A lysine projects from a helix at this site, with an arginine and a tyrosine on strands nearby. The target is the 3'(2'),5'-bisphosphate nucleotidase of Calditrichota, and the binder is a 63-residue minibinder.

Target sequence: MNQYLEVAKQAVKAASEICRDVQKQLVKEDTLIKKDRSPVTVADYASQASICRVLKERFPQMPIVGEEDAADLRKPENKETLEKIAGFLTGWDEQEILTAIDYGNGEPNDLFWTLDPIDGTKGFLRGDQYAVALALIKNGEPVLGVLGCPNLALPGVEDGGVLAFAVQGEGAFYQGLNGGQSHPLKVAPNASDGEVRFLESVESGHANHGLQGTIMGAFGDRIRSVRYDSQVKYAVLSAGMADVYLRLPNPKSPDYREKIWDHAAGVAIVREAGGKVSDMFGKPLDFTAGKKLTENRGVVVTNCVVHDEIIRLIRQAAEGN

Starting binder: QSFFDEEDFEDLFYDEDLSSRDREILRELRERGGGFSKSQVLQIIAILDNNDNDMDEVFAAFQ

Backbone model:
Amino acid sequence: MNQYLEVAKQAVKAASEICRDVQKQLVKEDTLIKKDRSPVTVADYASQASICRVLKERFPQMPIVGEEDAADLRKPENKETLEKIAGFLTGWDEQEILTAIDYGNGEPNDLFWTLDPIDGTKGFLRGDQYAVALALIKNGEPVLGVLGCPNLALPGVEDGGVLAFAVQGEGAFYQGLNGGQSHPLKVAPNASDGEVRFLESVESGHANHGLQGTIMGAFGDRIRSVRYDSQVKYAVLSAGMADVYLRLPNPKSPDYREKIWDHAAGVAIVREAGGKVSDMFGKPLDFTAGKKLTENRGVVVTNCVVHDEIIRLIRQAAEGN
Amino acid sequence: QSFFDEEDFEDLFYDEDLSSRDREILRELRERGGGFSKSQVLQIIAILDNNDNDMDEVFAAFQ
Repeated sequence: MNQYLEVAKQAVKAASEICRDVQKQLVKEDTLIKKDRSPVTVADYASQASICRVLKERFPQMPIVGEEDAADLRKPENKETLEKIAGFLTGWDEQEILTAIDYGNGEPNDLFWTLDPIDGTKGFLRGDQYAVALALIKNGEPVLGVLGCPNLALPGVEDGGVLAFAVQGEGAFYQGLNGGQSHPLKVAPNASDGEVRFLESVESGHANHGLQGTIMGAFGDRIRSVRYDSQVKYAVLSAGMADVYLRLPNPKSPDYREKIWDHAAGVAIVREAGGKVSDMFGKPLDFTAGKKLTENRGVVVTNCVVHDEIIRLIRQAAEGN
Repeated sequence: QSFFDEEDFEDLFYDEDLSSRDREILRELRERGGGFSKSQVLQIIAILDNNDNDMDEVFAAFQ
């Protein structure tokens, strides 16, 4: 497991640096009207190519299940986008880039990597929170997770971004993206009668008419909102800076199911920080069912202390409608 | 012909970080028959979120 973690940290650090370079150079240049490419699209492809190349070189027999593929990028109308990507991957030719992106077209099996090359489109475009997520899944369990969080600050890492990581049975930690001392991640030990801090997206607003608003309302004056975009929410909760993160189904889209790369790294980290993860019914997340969590509805992430109360409130709110 | 396949639209539309205005922009772009790449959609959202630009003028600039 140590070699898997060392390579995963290396890959995520390198991809995080590429994403920063893209953000610095292209976000201002590509906000002009009439450009037909997004900086986040360039960064997604460059991040996936970089990570997949490292993983395939070191673990050539292991599948990689990533969010992106190169099919659209191979089209002639996307040649300019491919050239932009090549500008951030010095020394790579265009065929190497396309091949590396498609290393992420693997299928899940009993031991595989899953990758979200950038989570947090709005955060990336605004210079706010986004994450690079990489996890190792073994026999349906996220046994290793790494989150690169280029714009996150945690105690002892005030600048330069955070790398959060965990291996099953070995605890959860963070350090600077540029290196430095590792710090433990621990969820908050808050009692159920104290404040309950809910993670929400920056622009979700307080006018939450859905199930989440009902759950939060049940805590009355004890509620607090902690606002971060992206999978960075997993690192924030693991650091004890929030207590609850919910992904609840929209009744108007009952068939939507969560993607494994949006959760696997965060699940590995939160569990090793002493938190708890389930679906909205308290059922374990099933990572054996392919690229989506098809056997689960929603995702519930807590400091463990409040988990059963959250599940009970969800059940009551769903039945009261 | 619509540019968005259904899975791409759902992935963007149910991104928890999007605002109500972002979702309105997505619905408008879909109703115009697609015609926009995913990259163009993300760029349009970024422009409209950061500026008081007119939605119809921005859409027209991308075709």

All structures and outcomes here are computed, and none is measured. Each round edits the reference, meaning the best binder so far. At the start, binder helix 1 meets the target around S253 and K259, the following loop reaches that lysine, K233, and helix 3 lies by target V40.

Problem: What does L18E do in the loop after helix 1?

Solution: It brings a large predicted loss. Leucine packs against target K122, whereas the glutamate variant cannot be placed reliably. Another acid may be unwelcome beside binder E16 and D17, even with a lysine in reach.

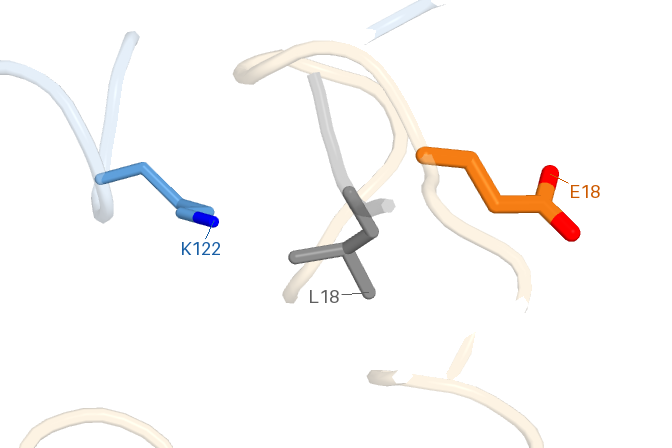
L18E laid onto the earlier pose near target K122, with the old side chain gray, the new one orange and target residues blue. Only one of the repeated predictions is pictured each time, with dashes for its possible hydrogen bonds; the text goes by what most predictions agree on, which may be fewer bonds.

Problem: How does D11S fare in helix 1?

Solution: The prediction is about level, and the reference stays. Aspartate forms a salt bridge with target K259, which serine only grazes. That bridge seems dispensable, perhaps because binder E7 also pairs with K259.

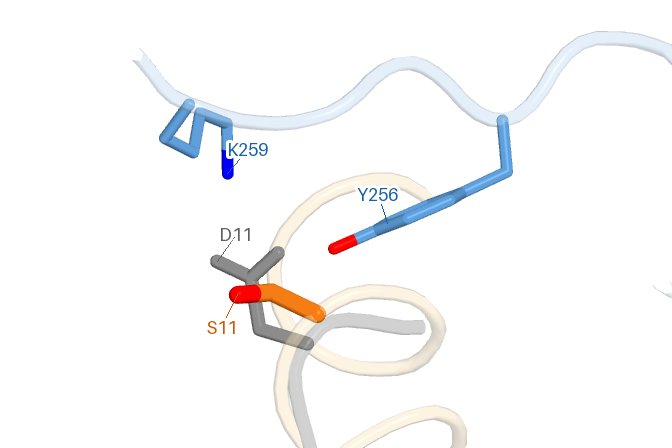
D11S beside target Y256 and K259.

Problem: What happens with E16S/Q43M, in the loop and helix 3?

Solution: The pair underperforms in silico, with no dependable pose. In the reference, E16 forms salt bridges with target K233 and R247 and a hydrogen bond with Y245. Q43 packs against target K35 and R37 and bonds to the R37 backbone. Serine lacks the charge and methionine the amide, so either could be responsible.

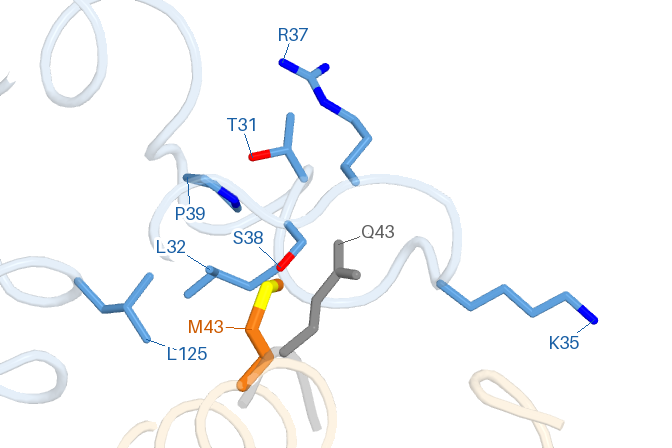
Q43M among target residues including K35, R37 and S38.

Problem: And E16D/R21E, in the loop and helix 2?

Solution: This comes out behind in the prediction, and its placement is uncertain. Aspartate keeps the charge but is a carbon shorter, possibly too short to span target K233 and R247. R21 has no steady target contact, yet reversing its charge could also matter.

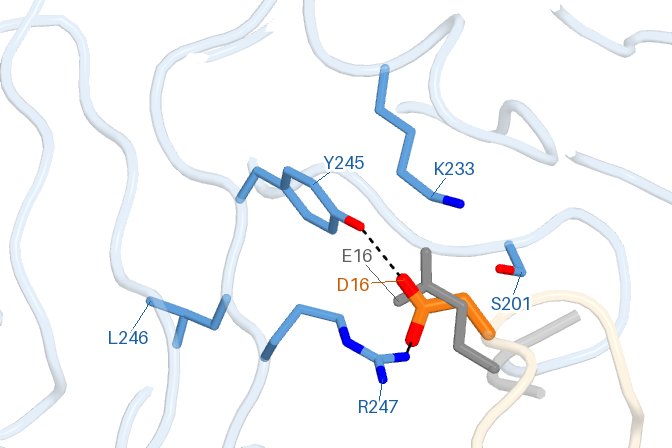
E16D with target K233, Y245 and R247.

Problem: What comes of Y14L/D22E, in helices 1 and 2?

Solution: The predicted loss is large, and no trustworthy pose emerges. Y14 packs against target N250, S253 and Y256 and hydrogen-bonds to S253, a bond leucine's side chain cannot make. D22 pairs with target K122 but lies near the like-charged E203, which a longer acid might crowd. The two effects cannot be separated.

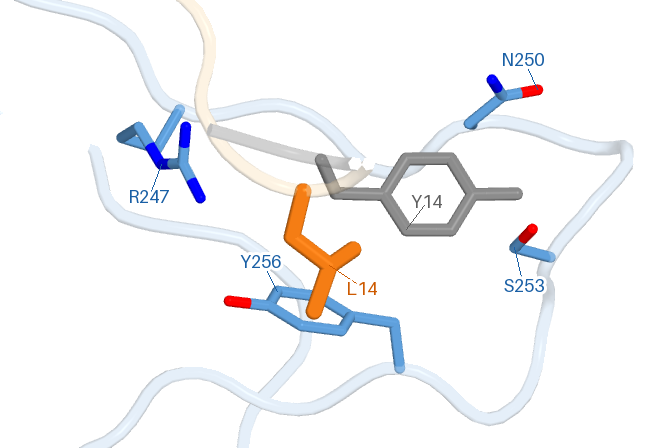
Y14L laid onto the earlier pose by target N250, S253 and Y256.

Problem: How does the loop respond to E16Q/D17H?

Solution: The variant falls far behind in the prediction, without a settled pose. Like E16, D17 forms a salt bridge with target K233, and it also hydrogen-bonds to S201 and the S230 backbone. Removing both negative charges probably leaves K233 without a partner.

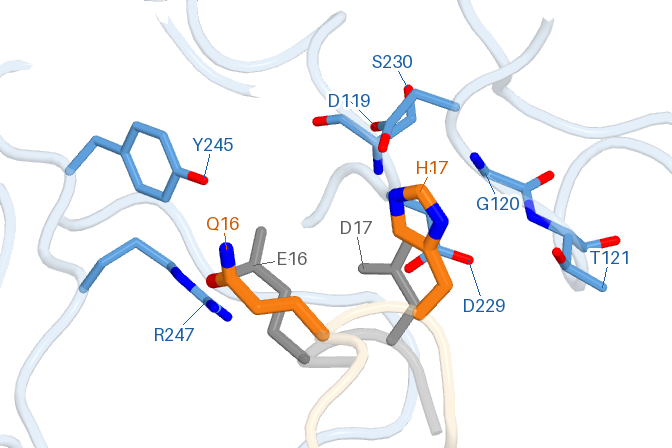
E16Q/D17H laid onto the earlier pose near target D229, S230, Y245 and R247.

Problem: What does L42Y do in helix 3?

Solution: It outperforms in silico and becomes the reference. Leucine packs on target V40, while the longer tyrosine rests on T121. Binder S39 trades a hydrogen bond to target S38 for one to T41, and the D17 backbone gains one to target K122. The ring may seat the binder better. L18 and D22 stop packing on K122, so lost packing alone seems a poor explanation for the first round.

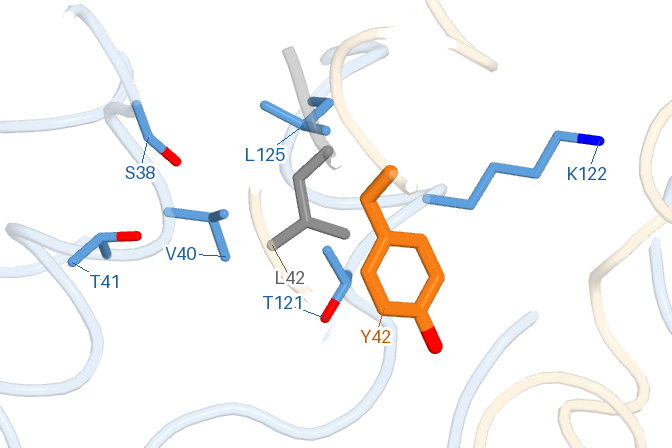
L42Y near target V40, T41, T121 and K122.

Problem: How does Y14N fare in helix 1?

Solution: It gives a predicted gain and is carried forward. Tyrosine now spreads over target P249, N250, S253 and Y256. Asparagine packs only on Y256, while still bonding to S253 and, through its backbone, to R247. Binder F13 leaves target N250, and binder Q43 gains a bond to target S38. A compact polar group may fit this target loop more comfortably than a ring.

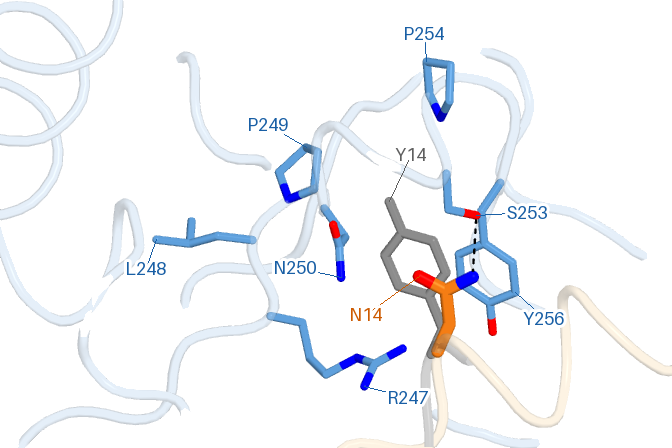
Y14N against target R247, N250, S253 and Y256.

Problem: What about Q40L in helix 3?

Solution: The prediction hardly moves, so Q40 stays. Glutamine brushes target D36, whereas leucine packs on K35, and the backbone of binder Q63 also bonds to K35. These added contacts bring no evident benefit.

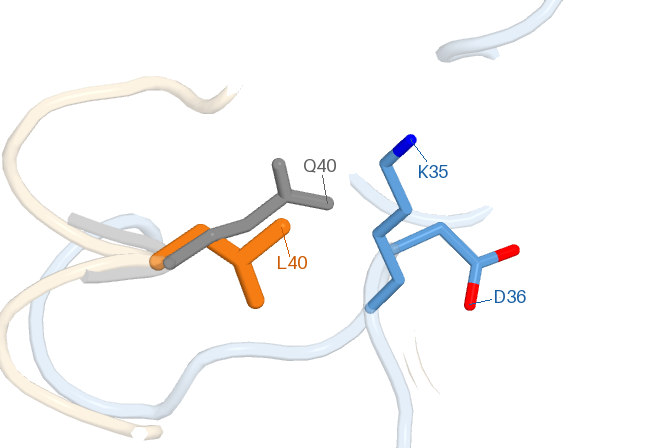
Q40L beside target K35 and D36.

Problem: What follows from E10L/F13L in helix 1?

Solution: The pair comes out ahead in the prediction and becomes the reference. Position 10 gives up a hydrogen bond to target S253, keeping only light contact there and with Y256. Position 13 trades packing on target K252 and S253 for a backbone bond to N250. Binder D49 switches its salt bridge from target K122 to R126, and binder D11 nears the like-charged target E67. Less bulk may let the backbone settle, but neither edit can claim the credit alone.

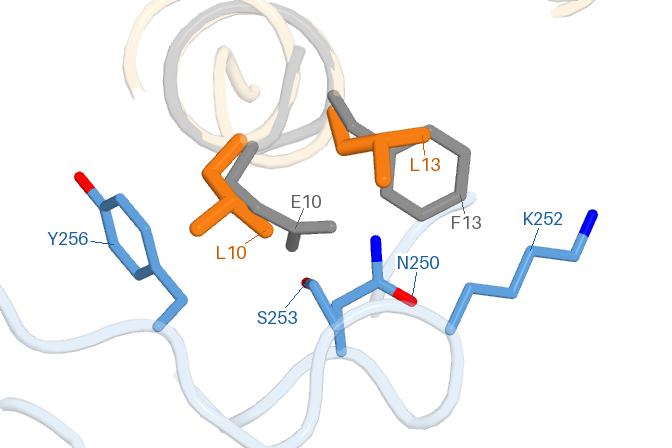
E10L/F13L along target N250, K252, S253 and Y256.

Problem: How does helix 3 take K38R/Q43A?

Solution: The result is a predicted loss. Arginine keeps lysine's salt bridge with target E67, but alanine drops glutamine's packing on target S38. Binder L13 also loses its backbone bond to target N250. The missing contacts could matter, though either edit may be the cause.

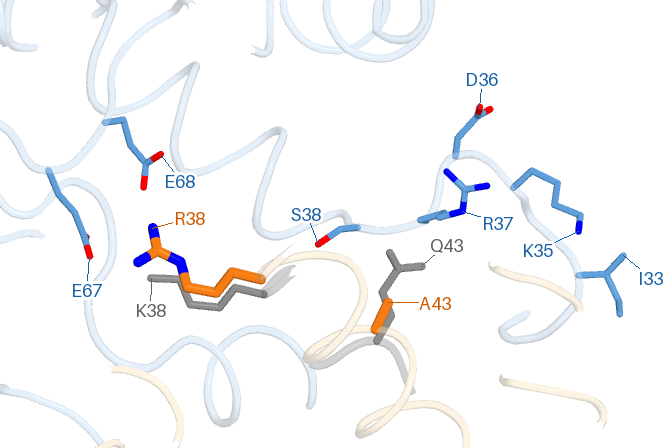
K38R/Q43A near target S38, E67 and E68.

Problem: What does N14Y do in the present helix 1?

Solution: It underperforms in silico by a wide margin. Tyrosine adds packing on target P249 and N250, but the pose shifts. Binder L13 loses its bond to target N250, and binder D49 its bridge to target R126. The ring seems to displace the binder, consistent with the earlier preference for asparagine.

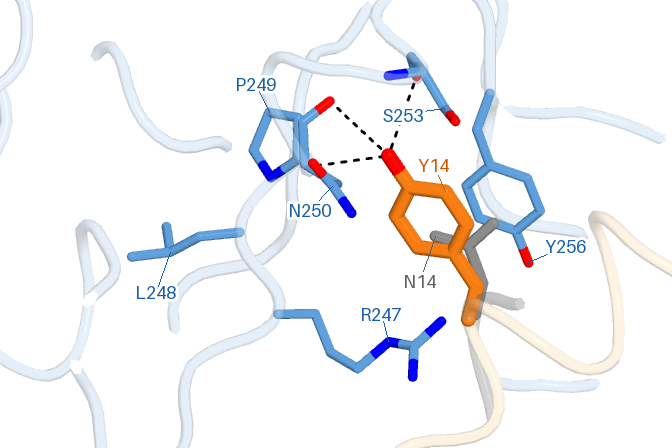
N14Y against target P249, N250, S253 and Y256.

Problem: What is the effect of Y42I in helix 3?

Solution: Isoleucine comes out behind in the prediction. It still packs on target T121, but the backbone bonds from binder D17 to target K122 and from binder L13 to target N250 disappear. With leucine also trailing tyrosine, the ring's reach or shape appears to matter more than simple hydrophobicity.

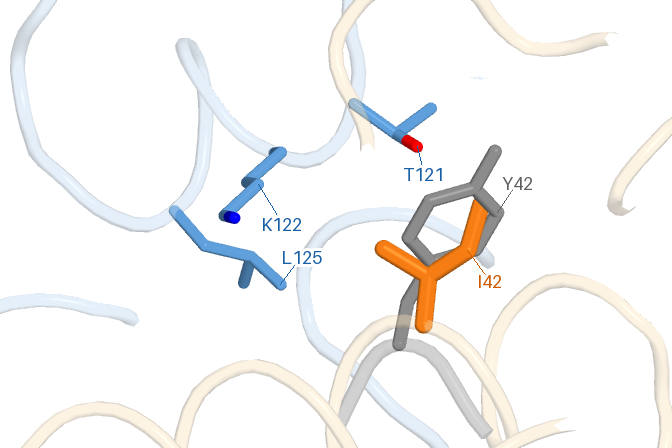
Y42I by target T121, K122 and L125.

Problem: How does D17S fare in the loop?

Solution: It produces a predicted loss. Serine keeps the backbone bond to target K122 and the packing on D229, but loses the K233 salt bridge and the bonds to S201 and S230. Binder D49 also parts from target R126. Aspartate's network apparently outweighs its repulsion from target D229.

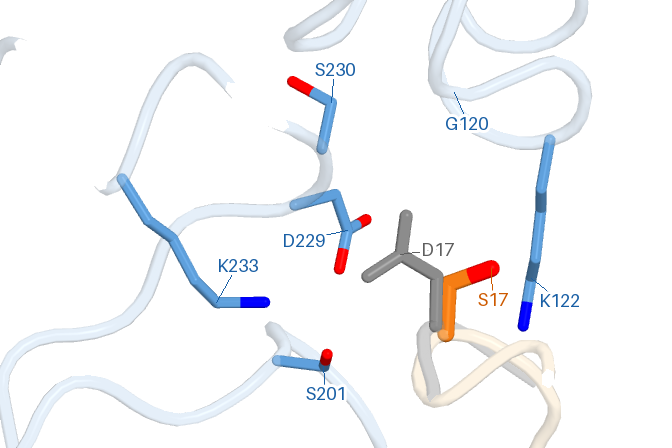
D17S among target K122, S201, D229, S230 and K233.

Problem: What comes of K38R/Q40L in helix 3?

Solution: The combination underperforms in silico. Arginine pairs with target E68 as well as E67, and position 40 only skims target K35 before and after. The contacts do not explain the loss. Q40L was neutral on an earlier reference and both K38R variants trail, so suspicion falls on arginine, without proof.

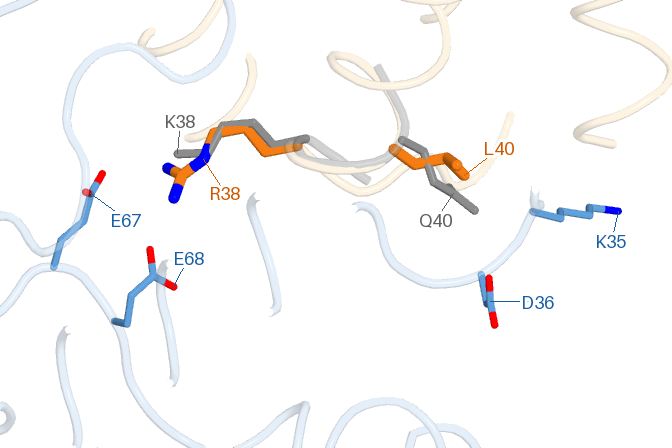
K38R/Q40L with target K35, D36, E67 and E68.

Problem: What happens with L10F/N14D in helix 1?

Solution: A large predicted loss follows. Phenylalanine packs on target S253, which leucine merely brushes, and aspartate keeps asparagine's contacts with target R247, S253 and Y256. Binder E7 loses its bridge to target K259, and binder L13 its bond to target N250. Added bulk or added charge may unsettle the helix.

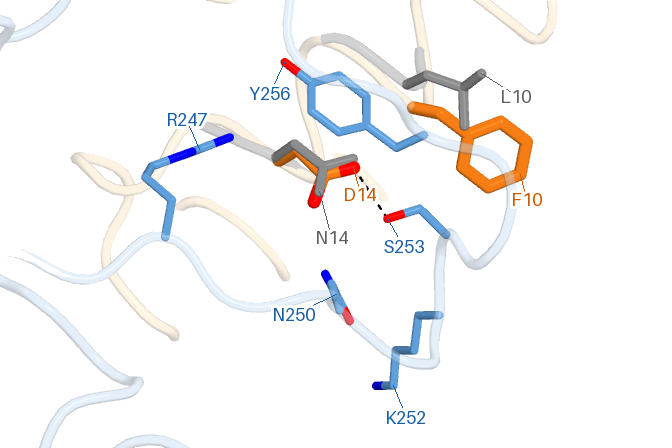
L10F/N14D near target R247, N250, S253 and Y256.

The best design carries E10L/F13L/Y14N/L42Y. It comes out far ahead of the start in the prediction, and its modelled interface is confident.

Final binder: QSFFDEEDFLDLLNDEDLSSRDREILRELRERGGGFSKSQVYQIIAILDNNDNDMDEVFAAFQ

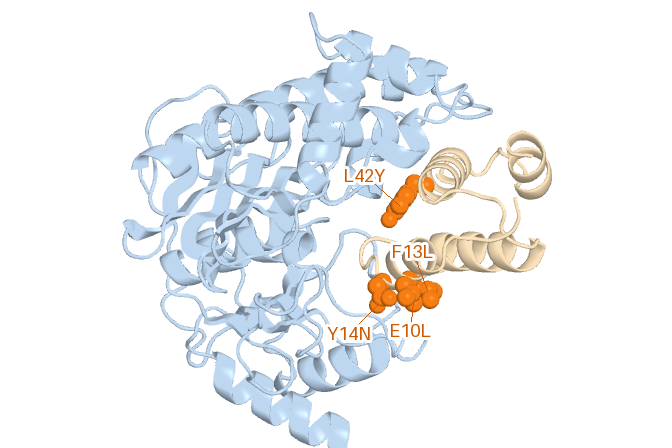
The final complex, with the target pale blue, the binder pale orange and the changed side chains as orange spheres.

For this target, the predictions favor an acidic binder loop, with E16 facing target K233 and R247 and D17 linking K233, S201 and S230. The evidence is direct for D17, while E16 is only ever changed alongside another residue. They also favor tyrosine at binder position 42, against target T121, and a compact, neutral amide at 14, by target S253 and Y256. Leucines at 10 and 13 help as a pair, and lysine at 38 is the safer partner for target E67. Binder positions 11 and 40 tolerate the substitutions tried.

The predictions weigh against glutamate at 18, tyrosine at 14, leucine or isoleucine at 42, and stripping charge from the loop. Extra contacts help only sometimes, so check what an edit does to the backbone bonds with target N250 and K122 as well.